Student: A leucine on one helix of the target sits where the nanobody's binding loops converge. The target is the toxin component of a toxin-antitoxin system from Alphaproteobacteria.

Target sequence: MEIEFDPAKDEANRQKHGVGLSLALVVLSNLVGEIPDERHDYGEARINGFGLVVGRLYVCTYTLRGEVFRVISVRKANKREQSKWLSA

Starting nanobody: QVQLVESGGGLVQPGGSLRLSCAASGFTVSKNFMTWVRQAPGKGPEWIATILTEGYTIYDDSTKGRFTISRDNAKNTLYLQMTSLKPEDTALYYCAKPDVSGGRIRLDAIDYRGPGTQVTVSS

Predicted starting complex, target first:
Amino acid sequence: MEIEFDPAKDEANRQKHGVGLSLALVVLSNLVGEIPDERHDYGEARINGFGLVVGRLYVCTYTLRGEVFRVISVRKANKREQSKWLSA
Amino acid sequence: QVQLVESGGGLVQPGGSLRLSCAASGFTVSKNFMTWVRQAPGKGPEWIATILTEGYTIYDDSTKGRFTISRDNAKNTLYLQMTSLKPEDTALYYCAKPDVSGGRIRLDAIDYRGPGTQVTVSS
């Protein structure tokens, strides 16, 4: 698995969400699901991947550049997302 | 000046356990991603596990639940605890510092590695 990210977005993600973008490695290694982010601009389709990090659901937003995951953001999943992916 | 030295390998019966150690010098283990890789005869290198700078861990599916990567920052040492060992785990095990420069992380892109320690699982 290979990821890449903009160092400036990595810092912004740490400030906003309390985690760095490298956490995407954990999310992508423990996926429970993925949803296309249906927004497109002049570049690349975005995907929201949902995965467990020490038992907690996180979501990373990324695009694919060949086999490389370009990570845009990583955050804890909200209540609605938890209900969708973590059924009892 | 960077040096990684593995130890703790040996002969063990199926179902057994081993703890591998990787002593590091010339850099700080806790400030780097650290990886365990193994290579069996006639096979290419196989990534096993990585510990991130923040302490999170990720594992290859074949060893998930049986192997645990950890570190002791005071000793600047990386560990691999192996349990429920199988004959197919027989390999040369080495620790590595992957290349993570420039906002690009490829867990199998090795910057530095040690010479490895042999693990043999046989009845």
């Amino acid at each position: 698995m290979e990821i890449e990210f903009d160092p400036a977005k990595d810092e912004a993600n740490r400030q906003k969400h309390g985690v760095g973008l490298s956490l995407a490695l954990v999310v992508l290694s423990n996926l429970v699901g993925e949803i296309p982010d249906e927004r497109h601009d002049y570049g690349e389709a975005r995907i929201n991947g949902f995965g467990l990090v020490v038992g907690r659901l996180y979501v990373c937003t990324y695009t694919l550049r060949g086999e490389v995951f370009r990570v845009i953001s990583v955050r804890k999943a909200n209540k609605r997302e938890q209900s969708k992916w973590l059924s009892a | 000046q960077v040096q990684l030295v593995e130890s703790g390998g040996g002969l063990v019966q199926p179902g057994g356990s081993l703890r591998l150690s990787c002593a590091a010098s010339g850099f700080t283990v806790s400030k780097n991603f650290m990886t365990w890789v193994r290579q069996a005869p006639g096979k290419g290198p196989e990534w096993i596990a990585t510990i991130l700078t923040e302490g999170y861990t990720i594992y290859d599916d074949s060893t998930k639940g049986r192997f645990t990567i950890s570190r002791d920052n005071a000793k600047n040492t990386l560990y691999l605890q192996m349990t429920s060992l199988k004959p197919e785990d027989t390999a040369l095990y080495y620790c590595a510092k992957p290349d993570v420069s420039g906002g690009r992380i490829r867990l199998d892109a090795i910057d530095y590695r040690g010479p490895g320690t042999q693990v043999t699982v046989s009845s």

What surrounds that leucine?

Tutor: Target L25 belongs to a largely hydrophobic patch with L23 and V26, and nearby runs a target strand carrying E2, I3 and E4. Numbering is sequential along each chain, with no antibody scheme. The structures are computed, and every verdict on binding is a prediction from a modelled interface, not a measurement. Each round mutates the best design so far, the parent.

Student: Good or bad for binding: F33W?

Tutor: Bad, by the prediction. In CDR1, F33 rests against target L25. Tryptophan keeps that contact and also reaches target S22, so the contacts alone don't explain the decline. The larger ring may fit less comfortably against the helix.

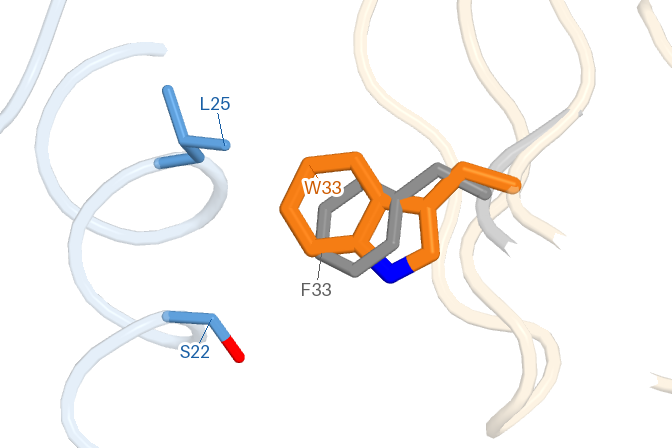
F33W beside target S22 and L25, with the old side chain gray, the new one orange and target residues blue. Dashes in these pictures mark polar contacts in a single prediction; the text counts only contacts that most of the models share.

Student: Does I58L leave binding intact?

Tutor: No, it is predicted to impair binding. I58 in CDR2 lies against target L25, V26 and S29, and leucine loses S29. The two side chains are equally large and similarly greasy, which suggests that the position of the branch matters.

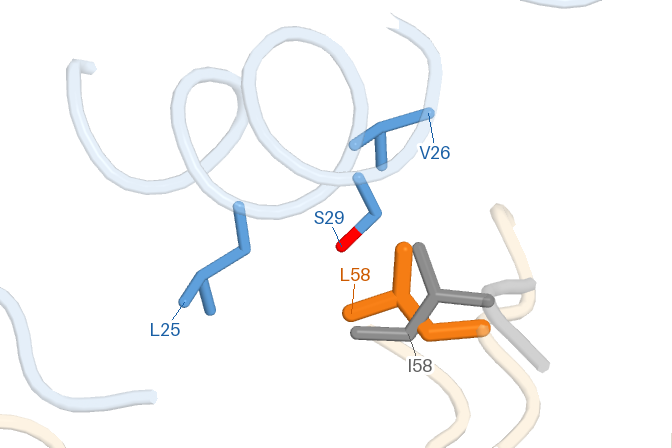
I58L with target L25, V26 and S29.

Student: Does I105N sacrifice binding strength?

Tutor: Yes, a great deal of predicted strength. I105 in CDR3 forms a backbone hydrogen bond with target I3, while its side chain nestles among target I3, F5, S22 and L25. With asparagine, the binder cannot be placed reliably. A polar amide probably suits this mostly nonpolar spot poorly.

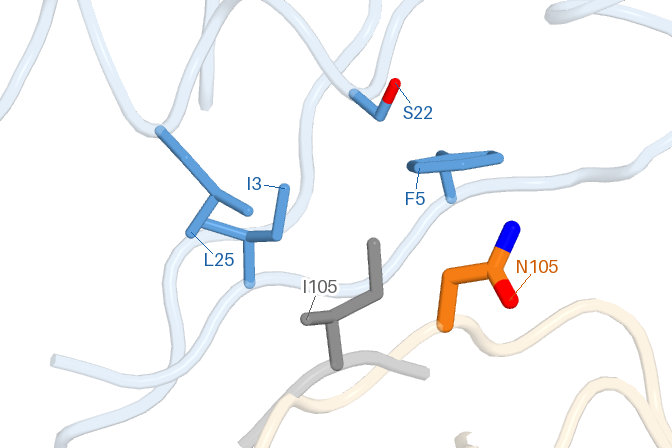
I105N with target I3, F5, S22 and L25.

Student: Give me a call on R106K: keep, cut, or indifferent?

Tutor: Keep; predicted binding improves, and this becomes the parent. At this CDR3 position, arginine and lysine both lean on target E2 and both put a positive charge near that acid. The contact is unchanged, so it doesn't account for the gain.

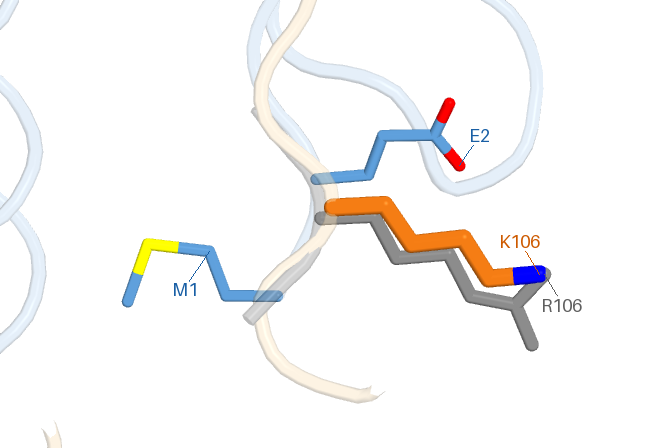
R106K with target M1 and E2.

Student: Weaker or stronger: the binder with R104L?

Tutor: Much weaker, as modelled. R104 in CDR3 forms salt bridges with target E2 and E4. Leucine still touches E4 but cannot pair with either charge, and losing that pairing is the likely cost.

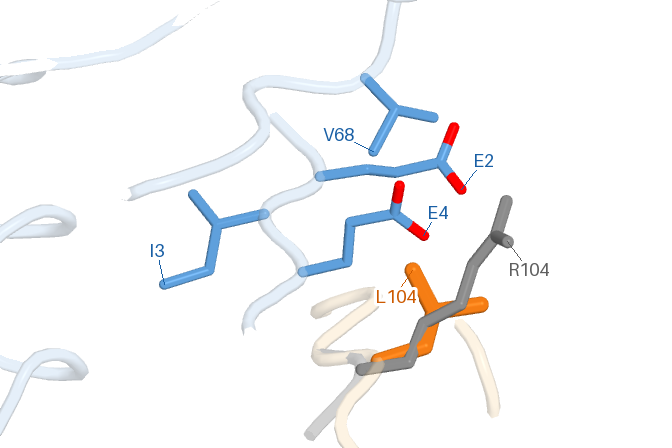
R104L with target E2, I3, E4 and V68.

Student: Is the G103M variant worse at binding than the parent?

Tutor: Yes, it is predicted to be far worse. G103 in CDR3 makes a backbone hydrogen bond with target F5. Methionine retains it and adds contact with target F5 and P7. Elsewhere, though, the parent's contact between binder F33 and target S22 disappears, as does the backbone bond between binder L107 and target M1. Making room for a side chain may shift the loop.

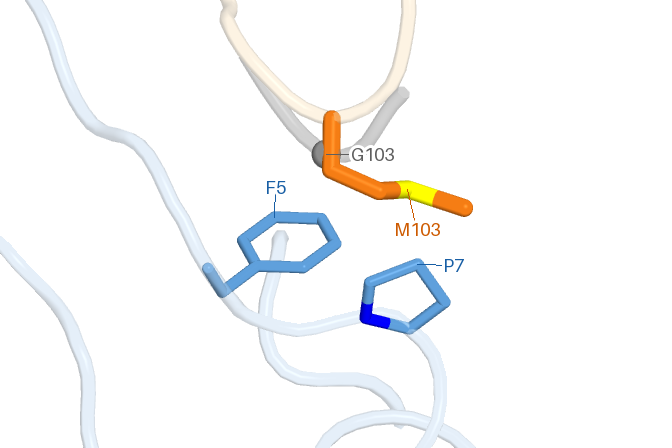
G103M with target F5 and P7.

Student: Is L52Y good or bad for binding?

Tutor: Very bad, in the prediction. L52 in CDR2 only grazes target S22 and V26, and the tyrosine variant yields no trustworthy model of the complex. Light contact need not mean spare room, and the ring may crowd the helix or neighbouring binder residues.

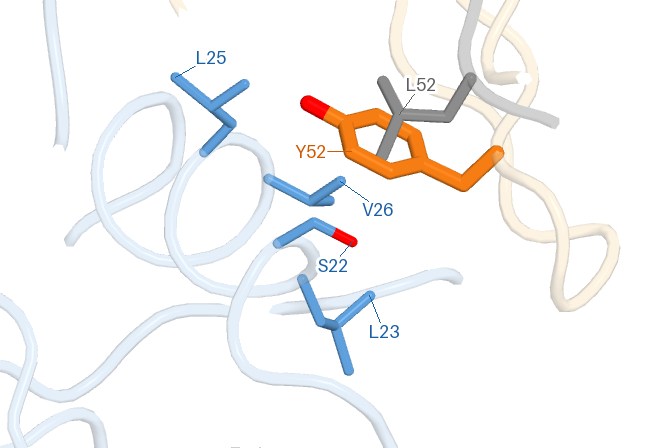
L52Y with target S22, L23, L25 and V26.

Student: Does binding come through R104S intact?

Tutor: No, predicted binding suffers. Serine merely brushes target E2, I3 and E4, and arginine's salt bridges are gone. The drop is smaller than with leucine, perhaps because a small polar group is easier to tolerate beside acids. Both results point to the value of the charge.

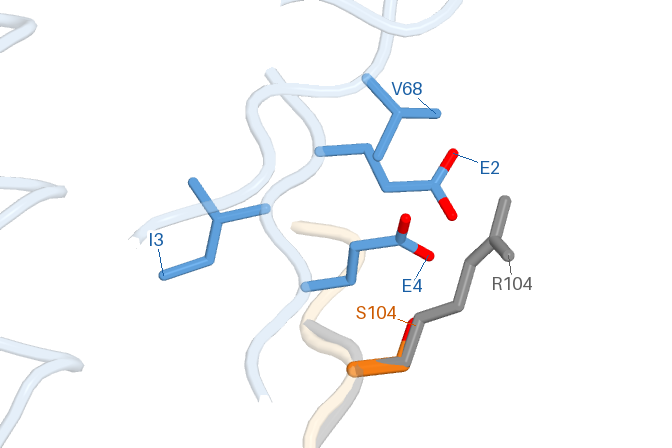
R104S with target E2, I3, E4 and V68.

Student: Does I58W give up binding strength?

Tutor: Yes, the computed loss is large. Isoleucine fits against target L25, V26 and S29, whereas tryptophan leaves the binding arrangement uncertain. Taken with I58L, this suggests a position that needs a particular shape as well as hydrophobicity.

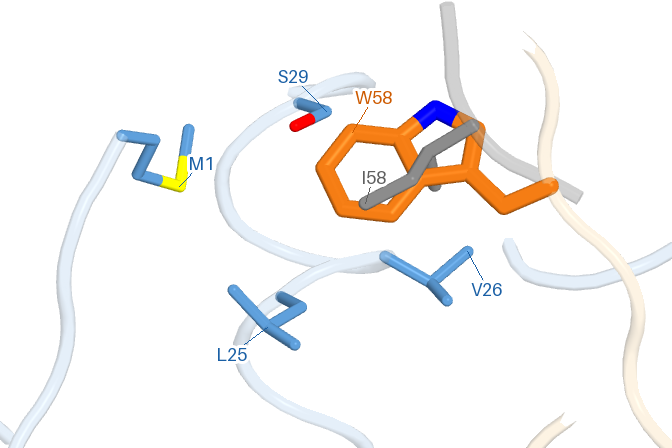
I58W with target M1, L25, V26 and S29.

Student: What's your call on F33L: keep, cut, or indifferent?

Tutor: Indifferent; predicted binding is about flat, so the parent retains F33. Its ring contacts target S22 and L25, while leucine only skims L25. That packing apparently contributes little, which fits tryptophan's failure to improve on it.

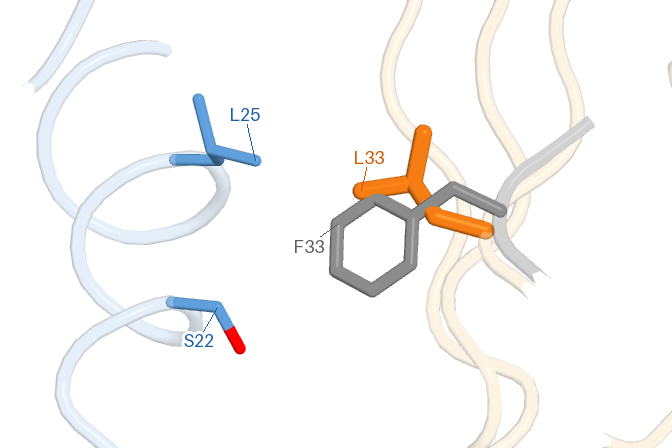
F33L with target S22 and L25.

Student: Is the binder weaker or stronger with L107K?

Tutor: Far weaker, by the prediction. L107 in CDR3 has a backbone hydrogen bond with target M1 and sits against target M1 and L25. The lysine variant has no dependable placement. Its charge would probably be costly to bury between those nonpolar side chains.

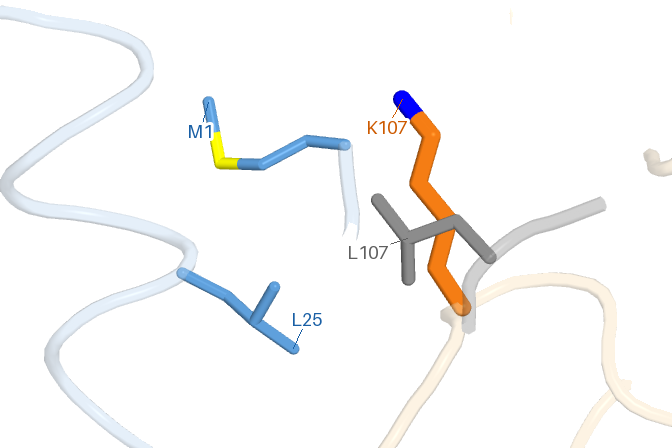
L107K with target M1 and L25.

Student: Does the G102V variant bind worse than the parent?

Tutor: No, it is predicted to bind better, and the mutation joins R106K in the parent. G102 in CDR3 hardly reaches target F5 and P7, but valine settles against the P7 ring. That nonpolar contact plausibly explains the gain, even though binder F33 loses its contact with target S22.

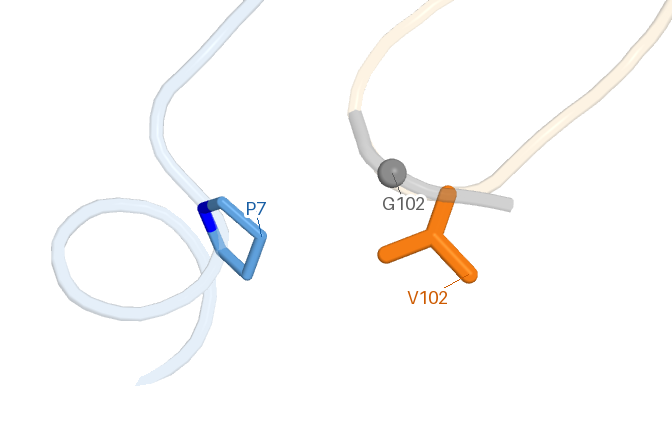
G102V with target P7.

Student: Good or bad for binding: G103Y?

Tutor: Bad, by a wide predicted margin. Tyrosine preserves glycine's backbone bond to target F5 and lies against target F5 and P7. Binder R104 also gains packing with target E2, and binder I105 with target F5. These additions don't explain a loss. The loop may need a backbone shape that glycine adopts most easily.

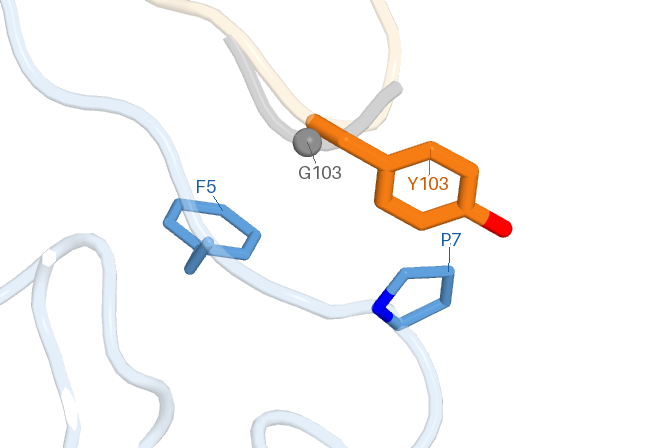
G103Y with target F5 and P7.

Student: Does I105V leave binding intact?

Tutor: No, it severely impairs modelled binding. In this parent, I105 bonds to the backbone of target I3 and fits among target I3, S22 and L25. Valine is only one carbon smaller, yet no reliable complex emerges. Isoleucine's full reach may be needed to fill the space between strand and helix.

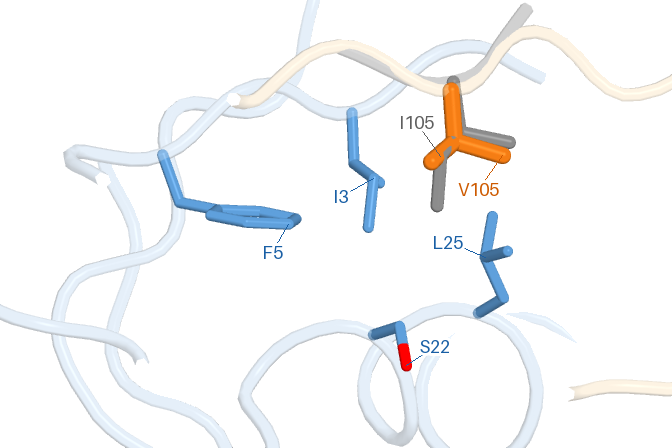
I105V with target I3, F5, S22 and L25.

Student: Is binding strength sacrificed with I105Q?

Tutor: Yes, it is expected to fall sharply. The model cannot say with confidence what replaces isoleucine's contacts with target I3, S22 and L25. Glutamine has length but is polar, so alongside asparagine and valine it suggests that this spot needs both the shape and the nonpolar character of isoleucine.

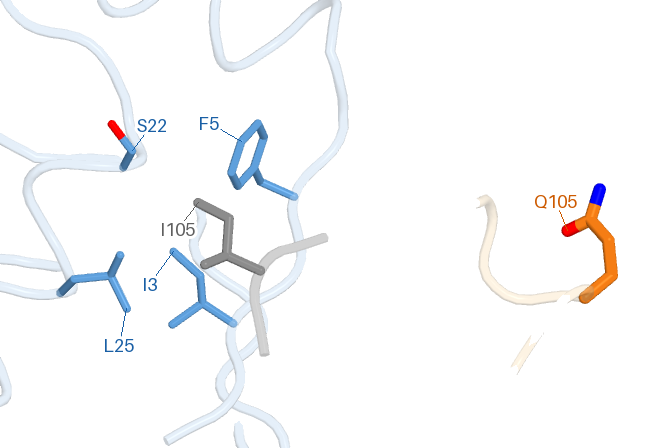
I105Q laid onto the earlier design's pose, with target I3, F5, S22 and L25.

Student: Keep, cut, or indifferent on G103W?

Tutor: Cut; predicted binding worsens greatly. The backbone bond to target F5 survives, and tryptophan adds contact with target P7. Like methionine and tyrosine, it touches more than glycine and fares worse, so bulk here may strain the loop. Small replacements are untested.

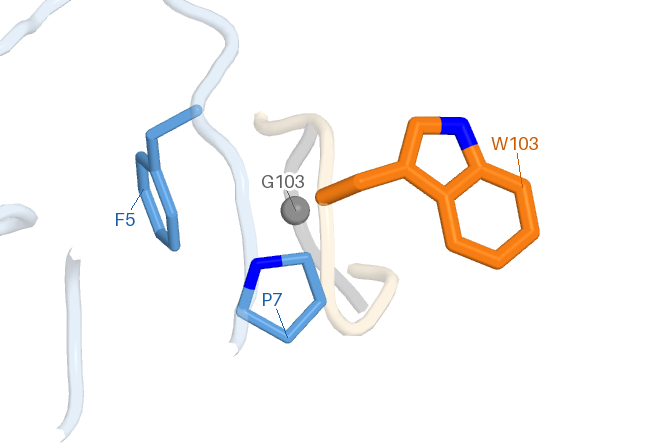
G103W with target F5 and P7.

Student: Weaker or stronger: the binder with Y56E?

Tutor: Much weaker, as computed. Y56 in CDR2 spreads across target L23, V26, V53 and V54. Glutamate holds on to L23 and V26 but loses V53 and V54. It probably pays both for covering less of the hydrophobic patch and for bringing a charge to it.

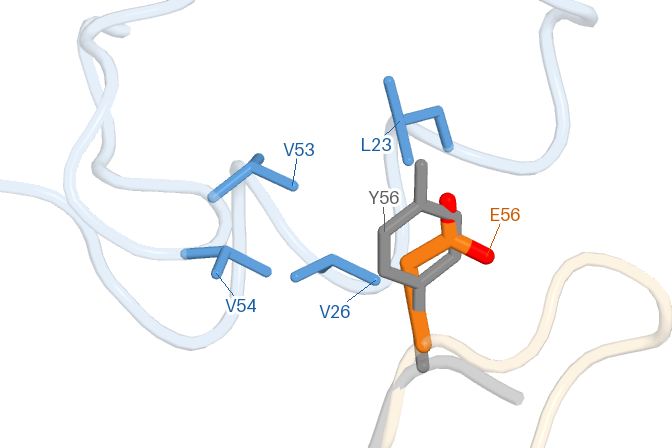
Y56E with target L23, V26, V53 and V54.

Student: Which design comes out best overall?

Tutor: The one carrying G102V/R106K. It is predicted to bind better than the starting nanobody, with moderate confidence in its modelled interface.

Final sequence: QVQLVESGGGLVQPGGSLRLSCAASGFTVSKNFMTWVRQAPGKGPEWIATILTEGYTIYDDSTKGRFTISRDNAKNTLYLQMTSLKPEDTALYYCAKPDVSVGRIKLDAIDYRGPGTQVTVSS

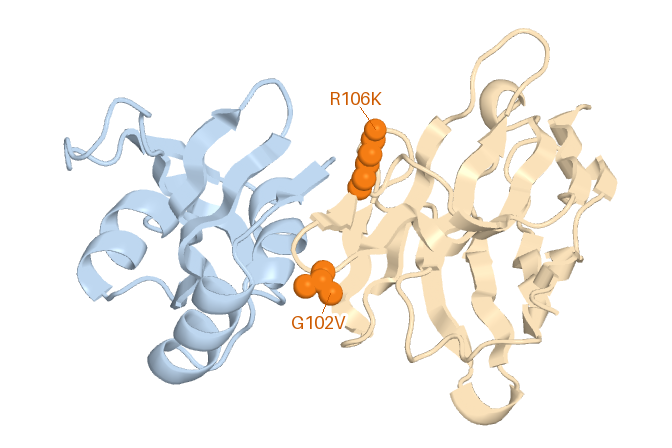
The whole final complex, with the target pale blue, the binder pale orange and the G102V/R106K side chains as orange spheres.

Student: So what does this target want from a binder?

Tutor: The predictions favor a CDR3 that runs along the target's first strand, with binder G103, I105 and L107 making backbone hydrogen bonds to target F5, I3 and M1 respectively. Within that loop they favor glycine at 103, isoleucine at 105 and nonpolar leucine at 107, the last two reaching target L25. Valine at 102 adds a contact with target P7. Positive side chains suit the strand's acids: arginine at 104, which retains its salt bridge to target E2 in the final model, and lysine at 106.

In CDR2, they favor Y56 over the hydrophobic patch of target L23, V26, V53 and V54, and I58 against target L25, V26 and S29. Binder position 33 accepts phenylalanine or leucine.

On the binder, the predictions argue against extra bulk at 33, 52, 58 and 103, polar or charged replacements at 56, 105 and 107, and removing the charge at 104. Even the conservative I58L and I105V lower predicted binding, so a close fit appears to matter more than simply adding contacts.